A phenylalanine ring sits in the middle of the site studied here, on a leucine-rich helical face edged with arginines. The target is an Apea-like HEPN domain-containing protein from Actinoplanes italicus, possibly just one domain of it, and the binder is an 88-residue minibinder with three helices.

Target sequence: MPQSSFDKLRRAIREQMVPPEHQEWFTNVMAHANDFDLDRRLNDLVAELGSLASFLVGGDTAMWVKAVKKARNNLTHLDDNRQSFDGSDLYWLADSLFQVTRLCLLMRTGLAADRLPKIVKHIYGWSDIGKLERAVERIAGQPI

Starting binder: QDFGFDARAYPANGKESFIPLILALLDLLDVLIETVDPDDTEASYNAMMAKIDELIDKFRANGGSEAAINLLEALKENLKEFYDEYKR

Structure prediction before any mutation:
């Protein structure tokens, strides 16, 4: 389920169906209930790029997916781990996520797959895959 | 075409400066998954453009980063450029 739809549903259930004395409990229990769907969505997105994906997400797709999930979960204010994620690490992760998303959007709007290598080469030339891979390791490798 | 983030336009005065953009990108991901007809390029284009407009409106309403808004607007222009080329 899309996270915005999940959040709307979660709030509606809480407000209309969860007794006031249990609302904090419900919020805490449901905070991460949509995580399996995000994992699947991110893997599907990377899979659309095929062998070119590693130029954008690094050599370990699973660790990149884990880093994105941890960054998203840190944004829910459930854990005080903002000090574990450096701003430059989040920059490289956000840039990588942006480029992957943009290329998938372009393919859905008519970009031929045989044009992808040239576009990915251009992005790779402006990026720093080593900094991305270290950022991914730091974010995904932290206990949380 | 350089769509990378500009550090001057998205200052890292705290790790939270990229948080709203990551959330916006994850919301945009939902459109990619929820596209009903992957063979209808025009419907896909319109859905993506509408979602990006929604995200821009959310950033403006909540006092979001001007850099994030500019990046999303540049994304719209990039999508339009390729879609116009596709249409011929």
């Amino acid at each position: 389920m899309p996270q915005s739809s999940f959040d709307k549903l979660r709030r509606a259930i809480r407000e209309q169906m969860v007794p006031p004395e249990h609302q904090e409990w419900f919020t805490n229990v449901m905070a991460h209930a949509n995580d399996f769907d995000l994992d699947r969505r991110l893997n599907d997105l990377v899979a659309e790029l095929g062998s070119l994906a590693s130029f954008l997400v690094g050599g370990d797709t699973a660790m990149w997916v884990k880093a994105v999930k941890k960054a998203r979960n840190n944004l829910t204010h459930l854990d005080d781990n903002r000090q574990s994620f450096d701003g430059s690490d989040l920059y490289w992760l956000a840039d990588s996520l942006f480029q992957v998303t943009r290329l998938c959007l372009l393919m859905r709007t008519g970009l031929a797959a045989d044009r992808l290598p040239k576009i990915v080469k251009h992005i790779y030339g402006w990026s720093d895959i080593g900094k991305l891979e270290r950022a991914v390791e730091r974010i995904a490798g932290q206990p949380i | 075409q350089d769509f990378g983030f500009d550090a001057r336009a998205y200052p890292a005065n705290g790790k939270e400066s990229f948080i709203p953009l990551i959330l916006a990108l994850l919301d945009l991901l939902d459109v990619l998954i929820e596209t009903v007809d992957p063979d209808d390029t025009e419907a896909s284009y319109n859905a993506m453009m509408a979602k990006i407009d929604e995200l821009i409106d959310k950033f403006r309403a909540n006092g979001g980063s001007e850099a994030a808004i500019n990046l999303l607007e540049a994304l719209k222009e990039n999508l339009k450029e390729f879609y116009d080329e596709y249409k011929r």

Every structure here is predicted, and each verdict on binding is computed from the modelled interface rather than measured.

The central ring is the target's Phe98. The binder lays its first and third helices across it, while its second helix reaches the target's Leu105, Arg108 and Thr109. All edits are to the binder, and each variant is compared with the parent sequence, the best design up to that point.

## Variant 1: F18I/L25G/I33L/Y83W

In the binder's first helix, Phe18 rests on the target's Leu90 and Tyr91, Leu25 on Leu97 and Phe98, and Ile33 on Arg41. In its third, Tyr83 grazes the target's Thr109.

The variant comes out far behind in the prediction. Ile18 and Leu33 keep their partners and Trp83 leans on Thr109, but Gly25 hardly reaches the target. Glycine leaves a gap and tends to destabilize helices, making it a plausible culprit among the four edits.

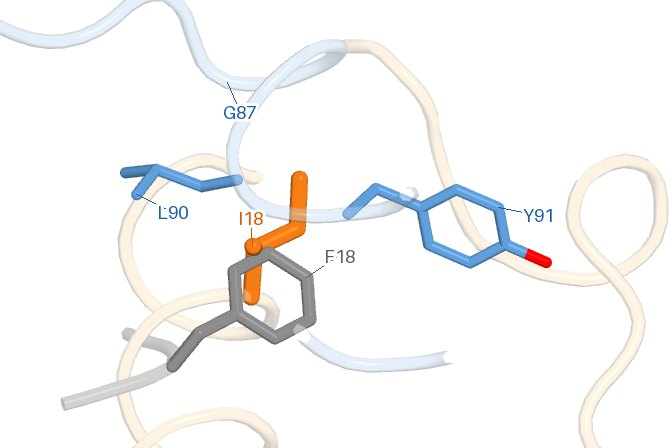
F18I beside the target's Gly87, Leu90 and Tyr91, with the old side chain gray, the new one orange and target residues blue. Only one of the repeated predictions is pictured each time, with dashes for its possible hydrogen bonds; the text follows the consensus of the predictions, so the two can differ.

## Variant 2: E85K

Glu85, near the end of the binder's third helix, forms a salt bridge with the target's Arg115.

Reversing the charge puts the design behind in the prediction. Lys85 finds no stable partner, probably because an attraction to the arginine has become a repulsion.

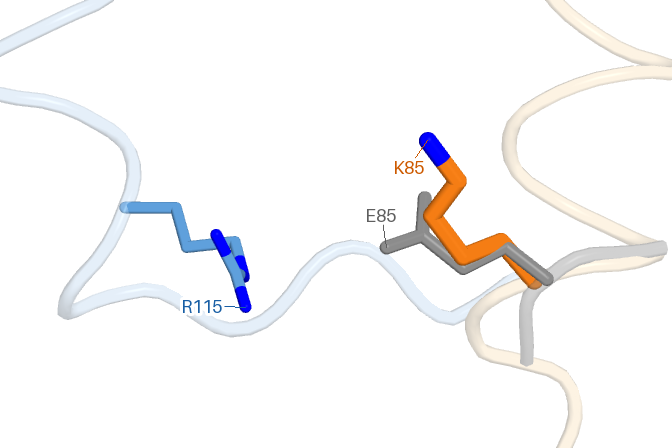
E85K with the target's Arg115.

## Variant 3: A9K/L32M

The binder's Ala9 lies in the opening loop, without lasting target contact. Its Leu32, in the first helix, sits against the target's Leu45, Cys104 and Leu105 and makes a backbone hydrogen bond to Arg108.

This pair comes out ahead in the prediction and enters the parent sequence. Met32 keeps the hydrophobic partners and now packs against Arg108, while Lys9 stays free. Flexible methionine may fit the pocket better, though neither edit is tested alone.

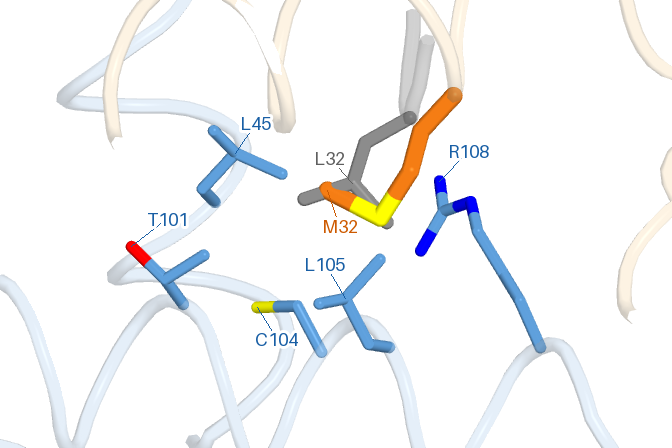
L32M among the target's Leu45, Thr101, Cys104, Leu105 and Arg108.

## Variant 4: L26G/L79Y

The binder's Leu26, in the first helix, touches the target's Val68, Arg72 and Leu97. Its Leu79, in the third, covers Leu105 and Leu106.

The prediction is about level, so the parent sequence stays. Gly26 only brushes Arg72, whereas Tyr79 keeps both leucines and adds a hydrogen bond to the target's Thr109. A gain may offset a loss, but the binder also shifts on the target, which blurs the comparison.

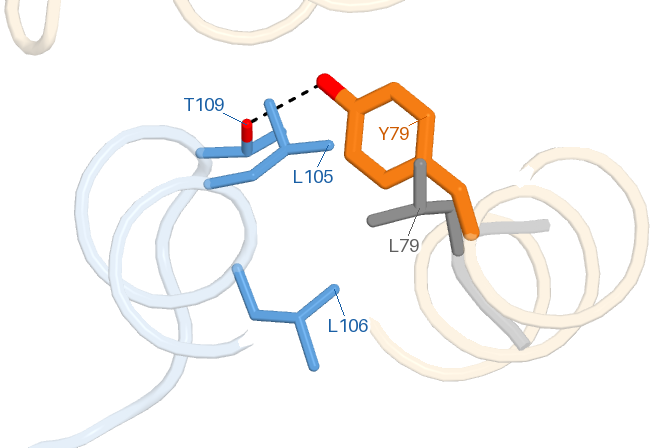
L79Y with the target's Leu105, Leu106 and Thr109.

## Variant 5: Y83K

The binder's Tyr83 has only a glancing contact with the target's Thr109.

With lysine there, the design falls far behind in the prediction. Lys83 holds no lasting target contact, yet so small a loss hardly explains the result. The ring may help support the binder's own helices, or a positive charge may be unwelcome near this arginine-rich edge.

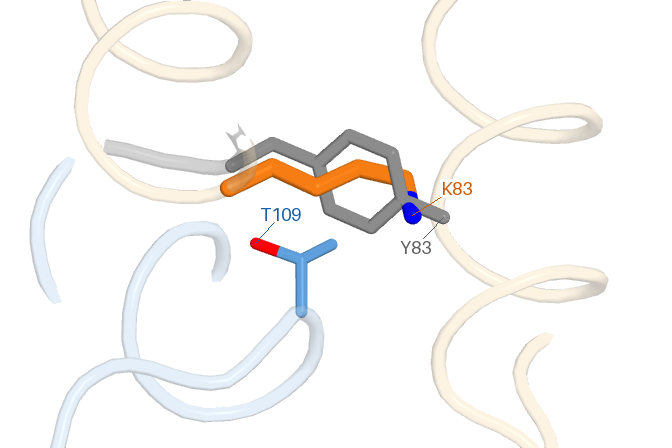
Y83K near the target's Thr109.

## Variant 6: F3M

Phe3, in the binder's opening loop, lies against the target's Arg102.

The prediction shows no real change, and the edit is not kept. Met3 scarcely meets the arginine, suggesting that this loop contact contributes little in the current parent sequence.

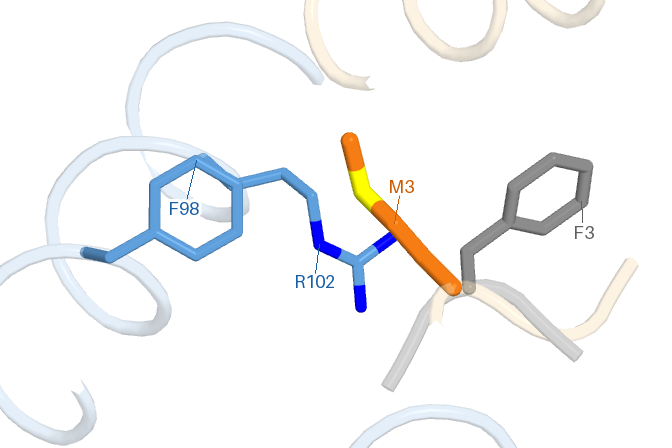
F3M near the target's Phe98 and Arg102.

## Variant 7: L79E/Y83F

Both edits fall in the binder's third helix, where Leu79 covers the target's Leu105 and Leu106, and Tyr83 skims Thr109.

Together they come out behind in the prediction. Glu79 hydrogen-bonds to Thr109 but loses Leu106, while Phe83 skims Thr109 as tyrosine did. Placing a carboxylate against a hydrophobic patch is the likelier cost, since it must give up water there.

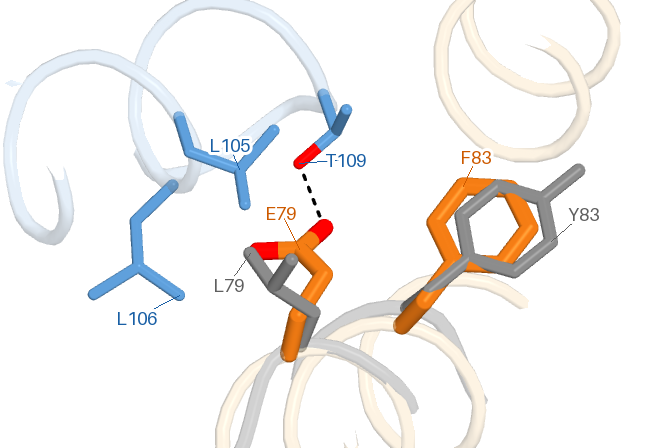
L79E/Y83F with the target's Leu105, Leu106 and Thr109.

## Variant 8: S44F

Ser44, in the binder's second helix, only just reaches the target's Arg108 and Thr109.

Phenylalanine moves the design ahead in the prediction and joins the parent sequence. Phe44 packs against both residues and the target's Leu105 too. This single edit probably works by filling space that serine left open, covering the leucine and the nonpolar stem of the arginine.

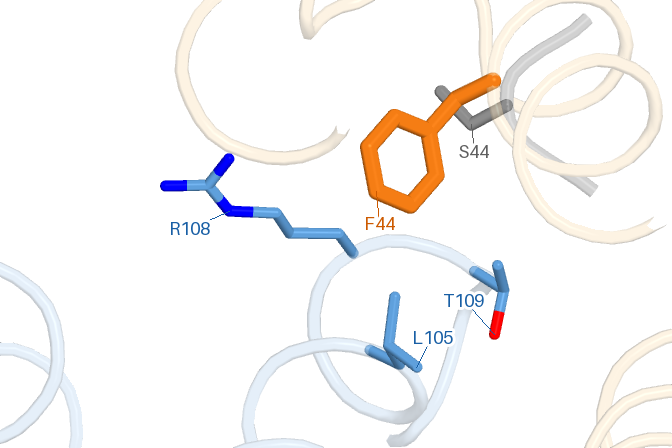
S44F with the target's Leu105, Arg108 and Thr109.

## Variant 9: D6Y/L28Y/L71F/Y83L

The binder's loop residue Asp6 has no regular partner. Among its helical residues, Leu28 meets the target's Thr101, Leu71 meets Phe98, and Tyr83 grazes Thr109.

The prediction places this variant far behind. Phe71 and Leu83 retain the old contacts, but neither Tyr6 nor Tyr28 engages the target, and the binder changes position. Larger rings at 28 and 71 may crowd the interface, and losing the ring at 83 may add to the cost.

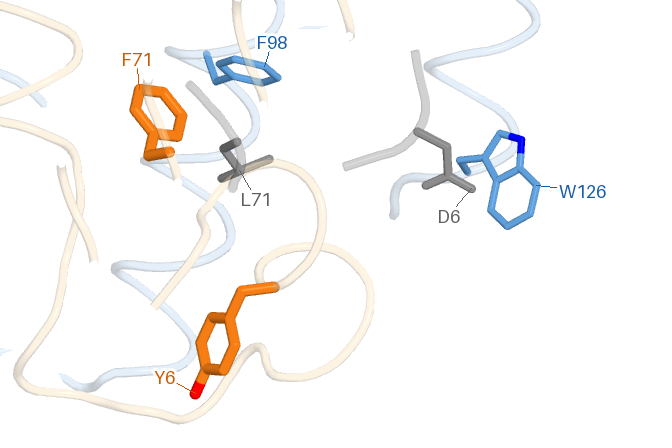
L71F and D6Y with the target's Phe98 and Trp126.

## Variant 10: F18E/L23F/L28V/E85R

The binder's Phe18 contacts the target's Leu90, Tyr91 and Ala94. Its Leu23 touches the target's Arg72 and Leu75, its Leu28 touches Thr101, and its Glu85 pairs with Arg115.

These edits leave the design far behind in the prediction. Glu18 loses Ala94 and brings charge to a nonpolar patch, Phe23 loses Arg72, and Val28 keeps Thr101. Arg85 forfeits the salt bridge, echoing E85K, although that need not explain the whole drop.

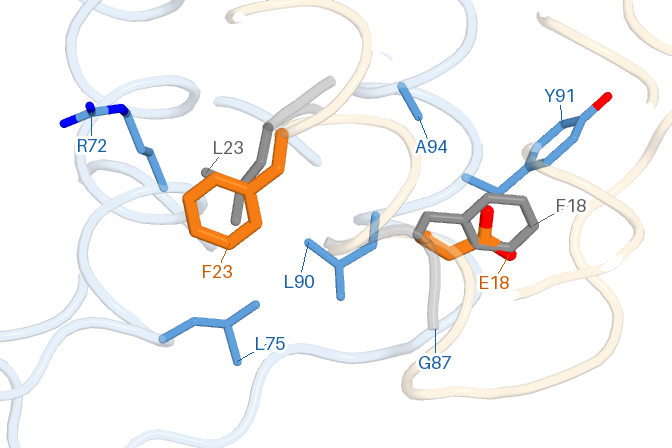
F18E and L23F with the target's Arg72, Leu75, Gly87, Leu90, Tyr91 and Ala94.

## Variant 11: I19L/V36S/F82A/Y83F

In the binder, Ile19 sits against the target's Ala71, Leu75 and Leu90, and Val36, in a loop, has no consistent contact. Its Phe82 covers the target's Leu106 and Leu111, and its Tyr83 grazes Thr109.

The combination comes out ahead in the prediction, and all four edits pass into the parent sequence. Leu19 keeps the same partners, Ser36 hydrogen-bonds to the target's Arg108, and Ala82 and Phe83 both settle on Thr109. The binder's Phe3 now reaches Leu106, and the backbone of its Gln1 bonds to Arg115. Shrinking residue 82 may make room for the opening loop, but no edit can be credited separately.

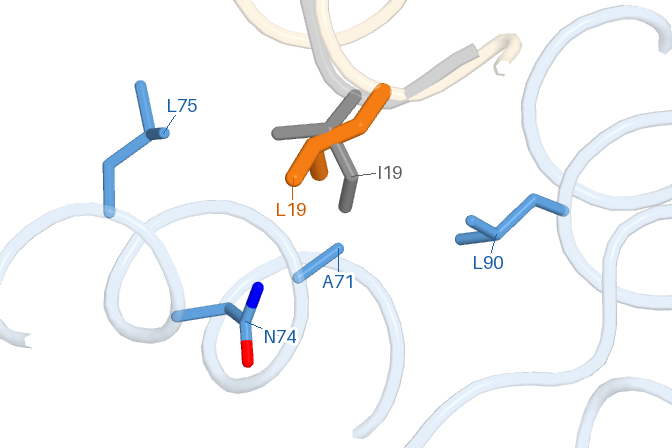
I19L with the target's Ala71, Asn74, Leu75 and Leu90.

## Variant 12: L19F/F44Y/L75F/F83V

The binder's Leu19 touches the target's Ala71, Leu75 and Leu90, and its Phe44 touches Leu105 and Arg108. The binder's own Leu75 lies on Phe98, Arg102 and Leu105, and its Phe83 on Thr109.

Here the prediction drops far behind the parent sequence. Phe19 loses Ala71 and Tyr44 loses Leu105, while Phe75 and Val83 keep their partners. The opening loop also lets go of the target's Leu111 and Arg115. Extra bulk may disturb a close fit, and position 83 again lacks a ring.

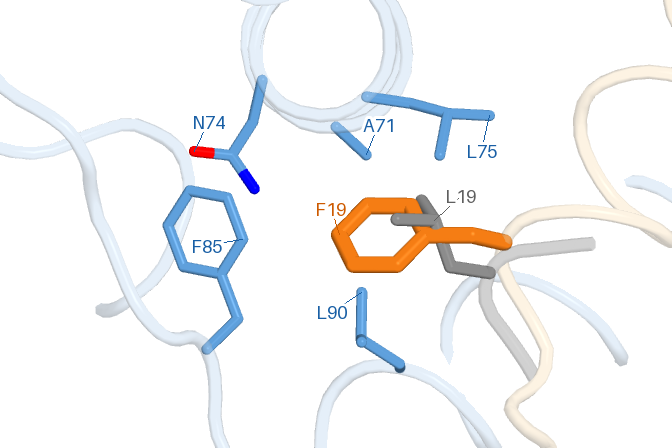
L19F with the target's Ala71, Asn74, Leu75, Phe85 and Leu90.

## Variant 13: L26F/L28I/F44V/L71I

The binder's Leu26 nestles among the target's Leu38, Val68, Arg72 and Leu97. Its Leu28 meets Thr101 and Leu105, its Phe44 meets Leu105 and Arg108, and its Leu71 meets Phe98.

Although all four stay hydrophobic, the variant comes out behind in the prediction. Phe26 and Ile71 hold their contacts, but Ile28 loses Thr101 and Val44 loses Leu105. Shape seems to matter, and valine may be too short to do what the ring at 44 does.

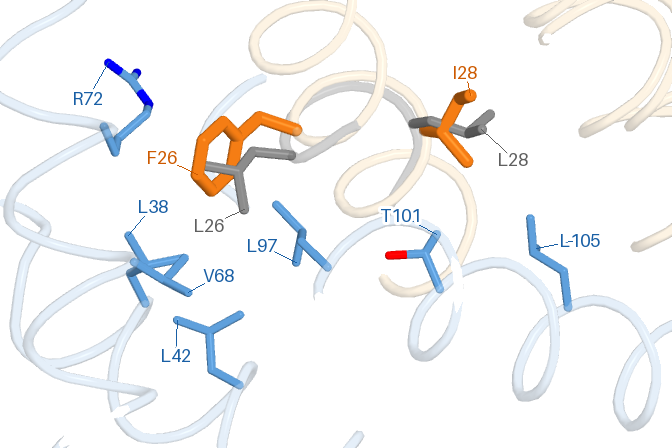
L26F and L28I with the target's Leu38, Leu42, Val68, Arg72, Leu97, Thr101 and Leu105.

## Variant 14: F5V/A7K/R8D/R60K

In the binder's opening loop, Phe5 rests on the target's Phe98 and Arg102, and Ala7 brushes Tyr91, Asp95 and Gln99. Its Arg8 lies on Tyr91 and forms a salt bridge with Asp128. Arg60, in its second helix, has no persistent target contact.

The variant finishes roughly even in the prediction and is set aside. Val5 keeps both partners, Lys7 pairs with the target's Asp95, and Asp8 and Lys60 stay free. The new salt bridge may compensate for the lost one.

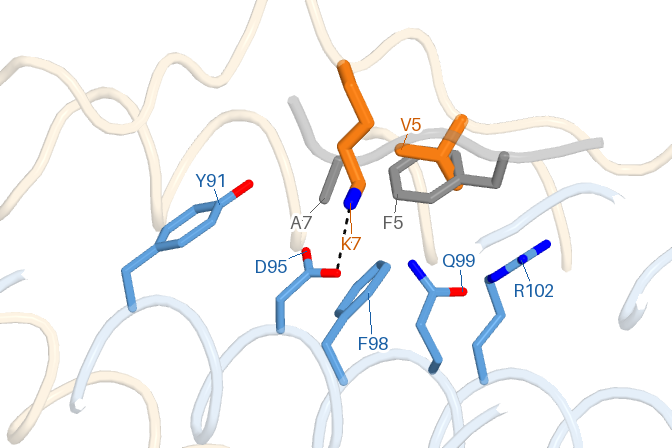
F5V and A7K with the target's Tyr91, Asp95, Phe98, Gln99 and Arg102.

## Variant 15: T35L

Thr35, at the end of the binder's first helix, makes no sustained contact with the target.

Leucine leaves the prediction essentially unchanged, and the parent sequence stands. Leu35 finds no partner either, so the added hydrophobic surface apparently has nothing on the target to cover.

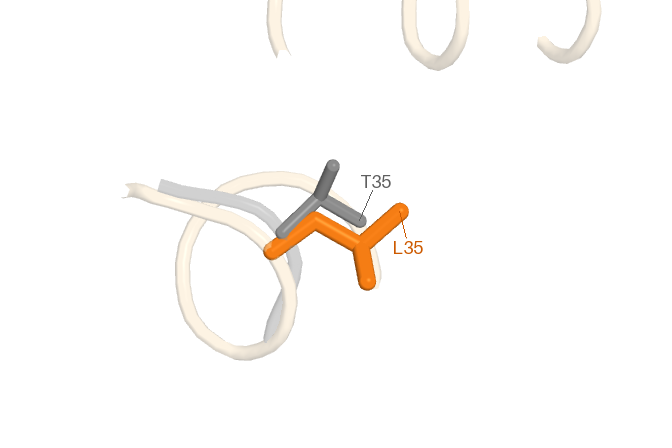
T35L, with no target residue close enough to be drawn.

## Variant 16: Y86A

Tyr86, at the end of the binder's third helix, lies against the target's Gly110.

The design comes out neither ahead nor behind in the prediction, so tyrosine stays. Ala86 still touches Gly110, which suggests that the ring adds little at this edge.

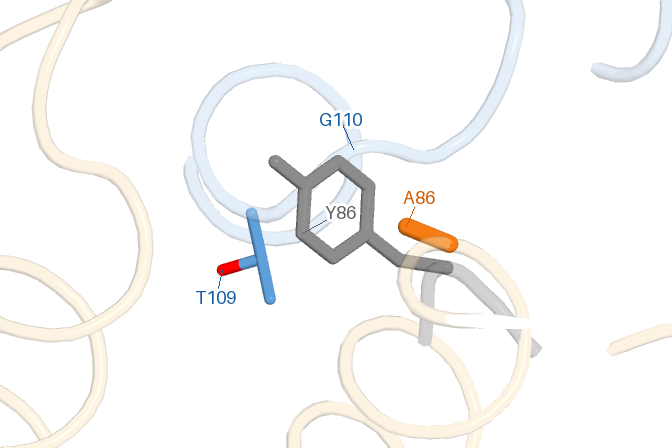
Y86A near the target's Thr109 and Gly110.

## The resulting design

The best design overall is variant 11, which carries A9K/I19L/L32M/V36S/S44F/F82A/Y83F. It comes out far ahead of the start in the prediction, and its interface is modelled with confidence.

Final binder: QDFGFDARKYPANGKESFLPLILALLDLLDVMIETSDPDDTEAFYNAMMAKIDELIDKFRANGGSEAAINLLEALKENLKEAFDEYKR

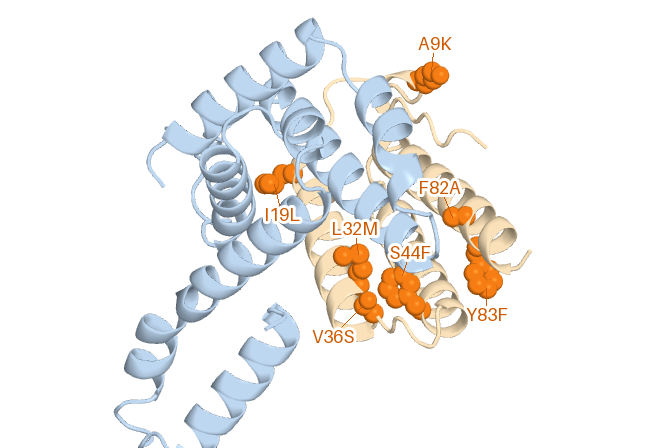
The whole final complex, with the target pale blue, the binder pale orange and side chains that differ from the start as orange spheres.

## What the predictions favor

The predictions favor continuous hydrophobic cover of the target's face from Leu90 through Phe98 to Leu105. The binder supplies it with Phe18, Ile22, Met32 and leucines at 19, 23, 25, 26, 28, 29, 71, 75 and 79. Evidence for these positions comes from modelled contacts and grouped edits, so their individual weights are uncertain.

The clearest preferences lie around the target's Leu105 to Arg115: phenylalanine at binder position 44, glutamate at 85, and a ring rather than lysine at 83. Alanine at 82 and a hydrogen-bonding serine at 36 are favored as part of a set. The binder's Asp30 and Asn78 keep their polar links to the target's Arg41 and Arg102 but are never varied, while positions 35 and 86 tolerate the edits tried.

The predictions argue against positive charge at binder positions 83 and 85. Less firmly, they discourage acidic residues at 18 and 79, glycine at 25, replacing Leu28, and larger rings at 19, 71 and 75, where leucine already fits.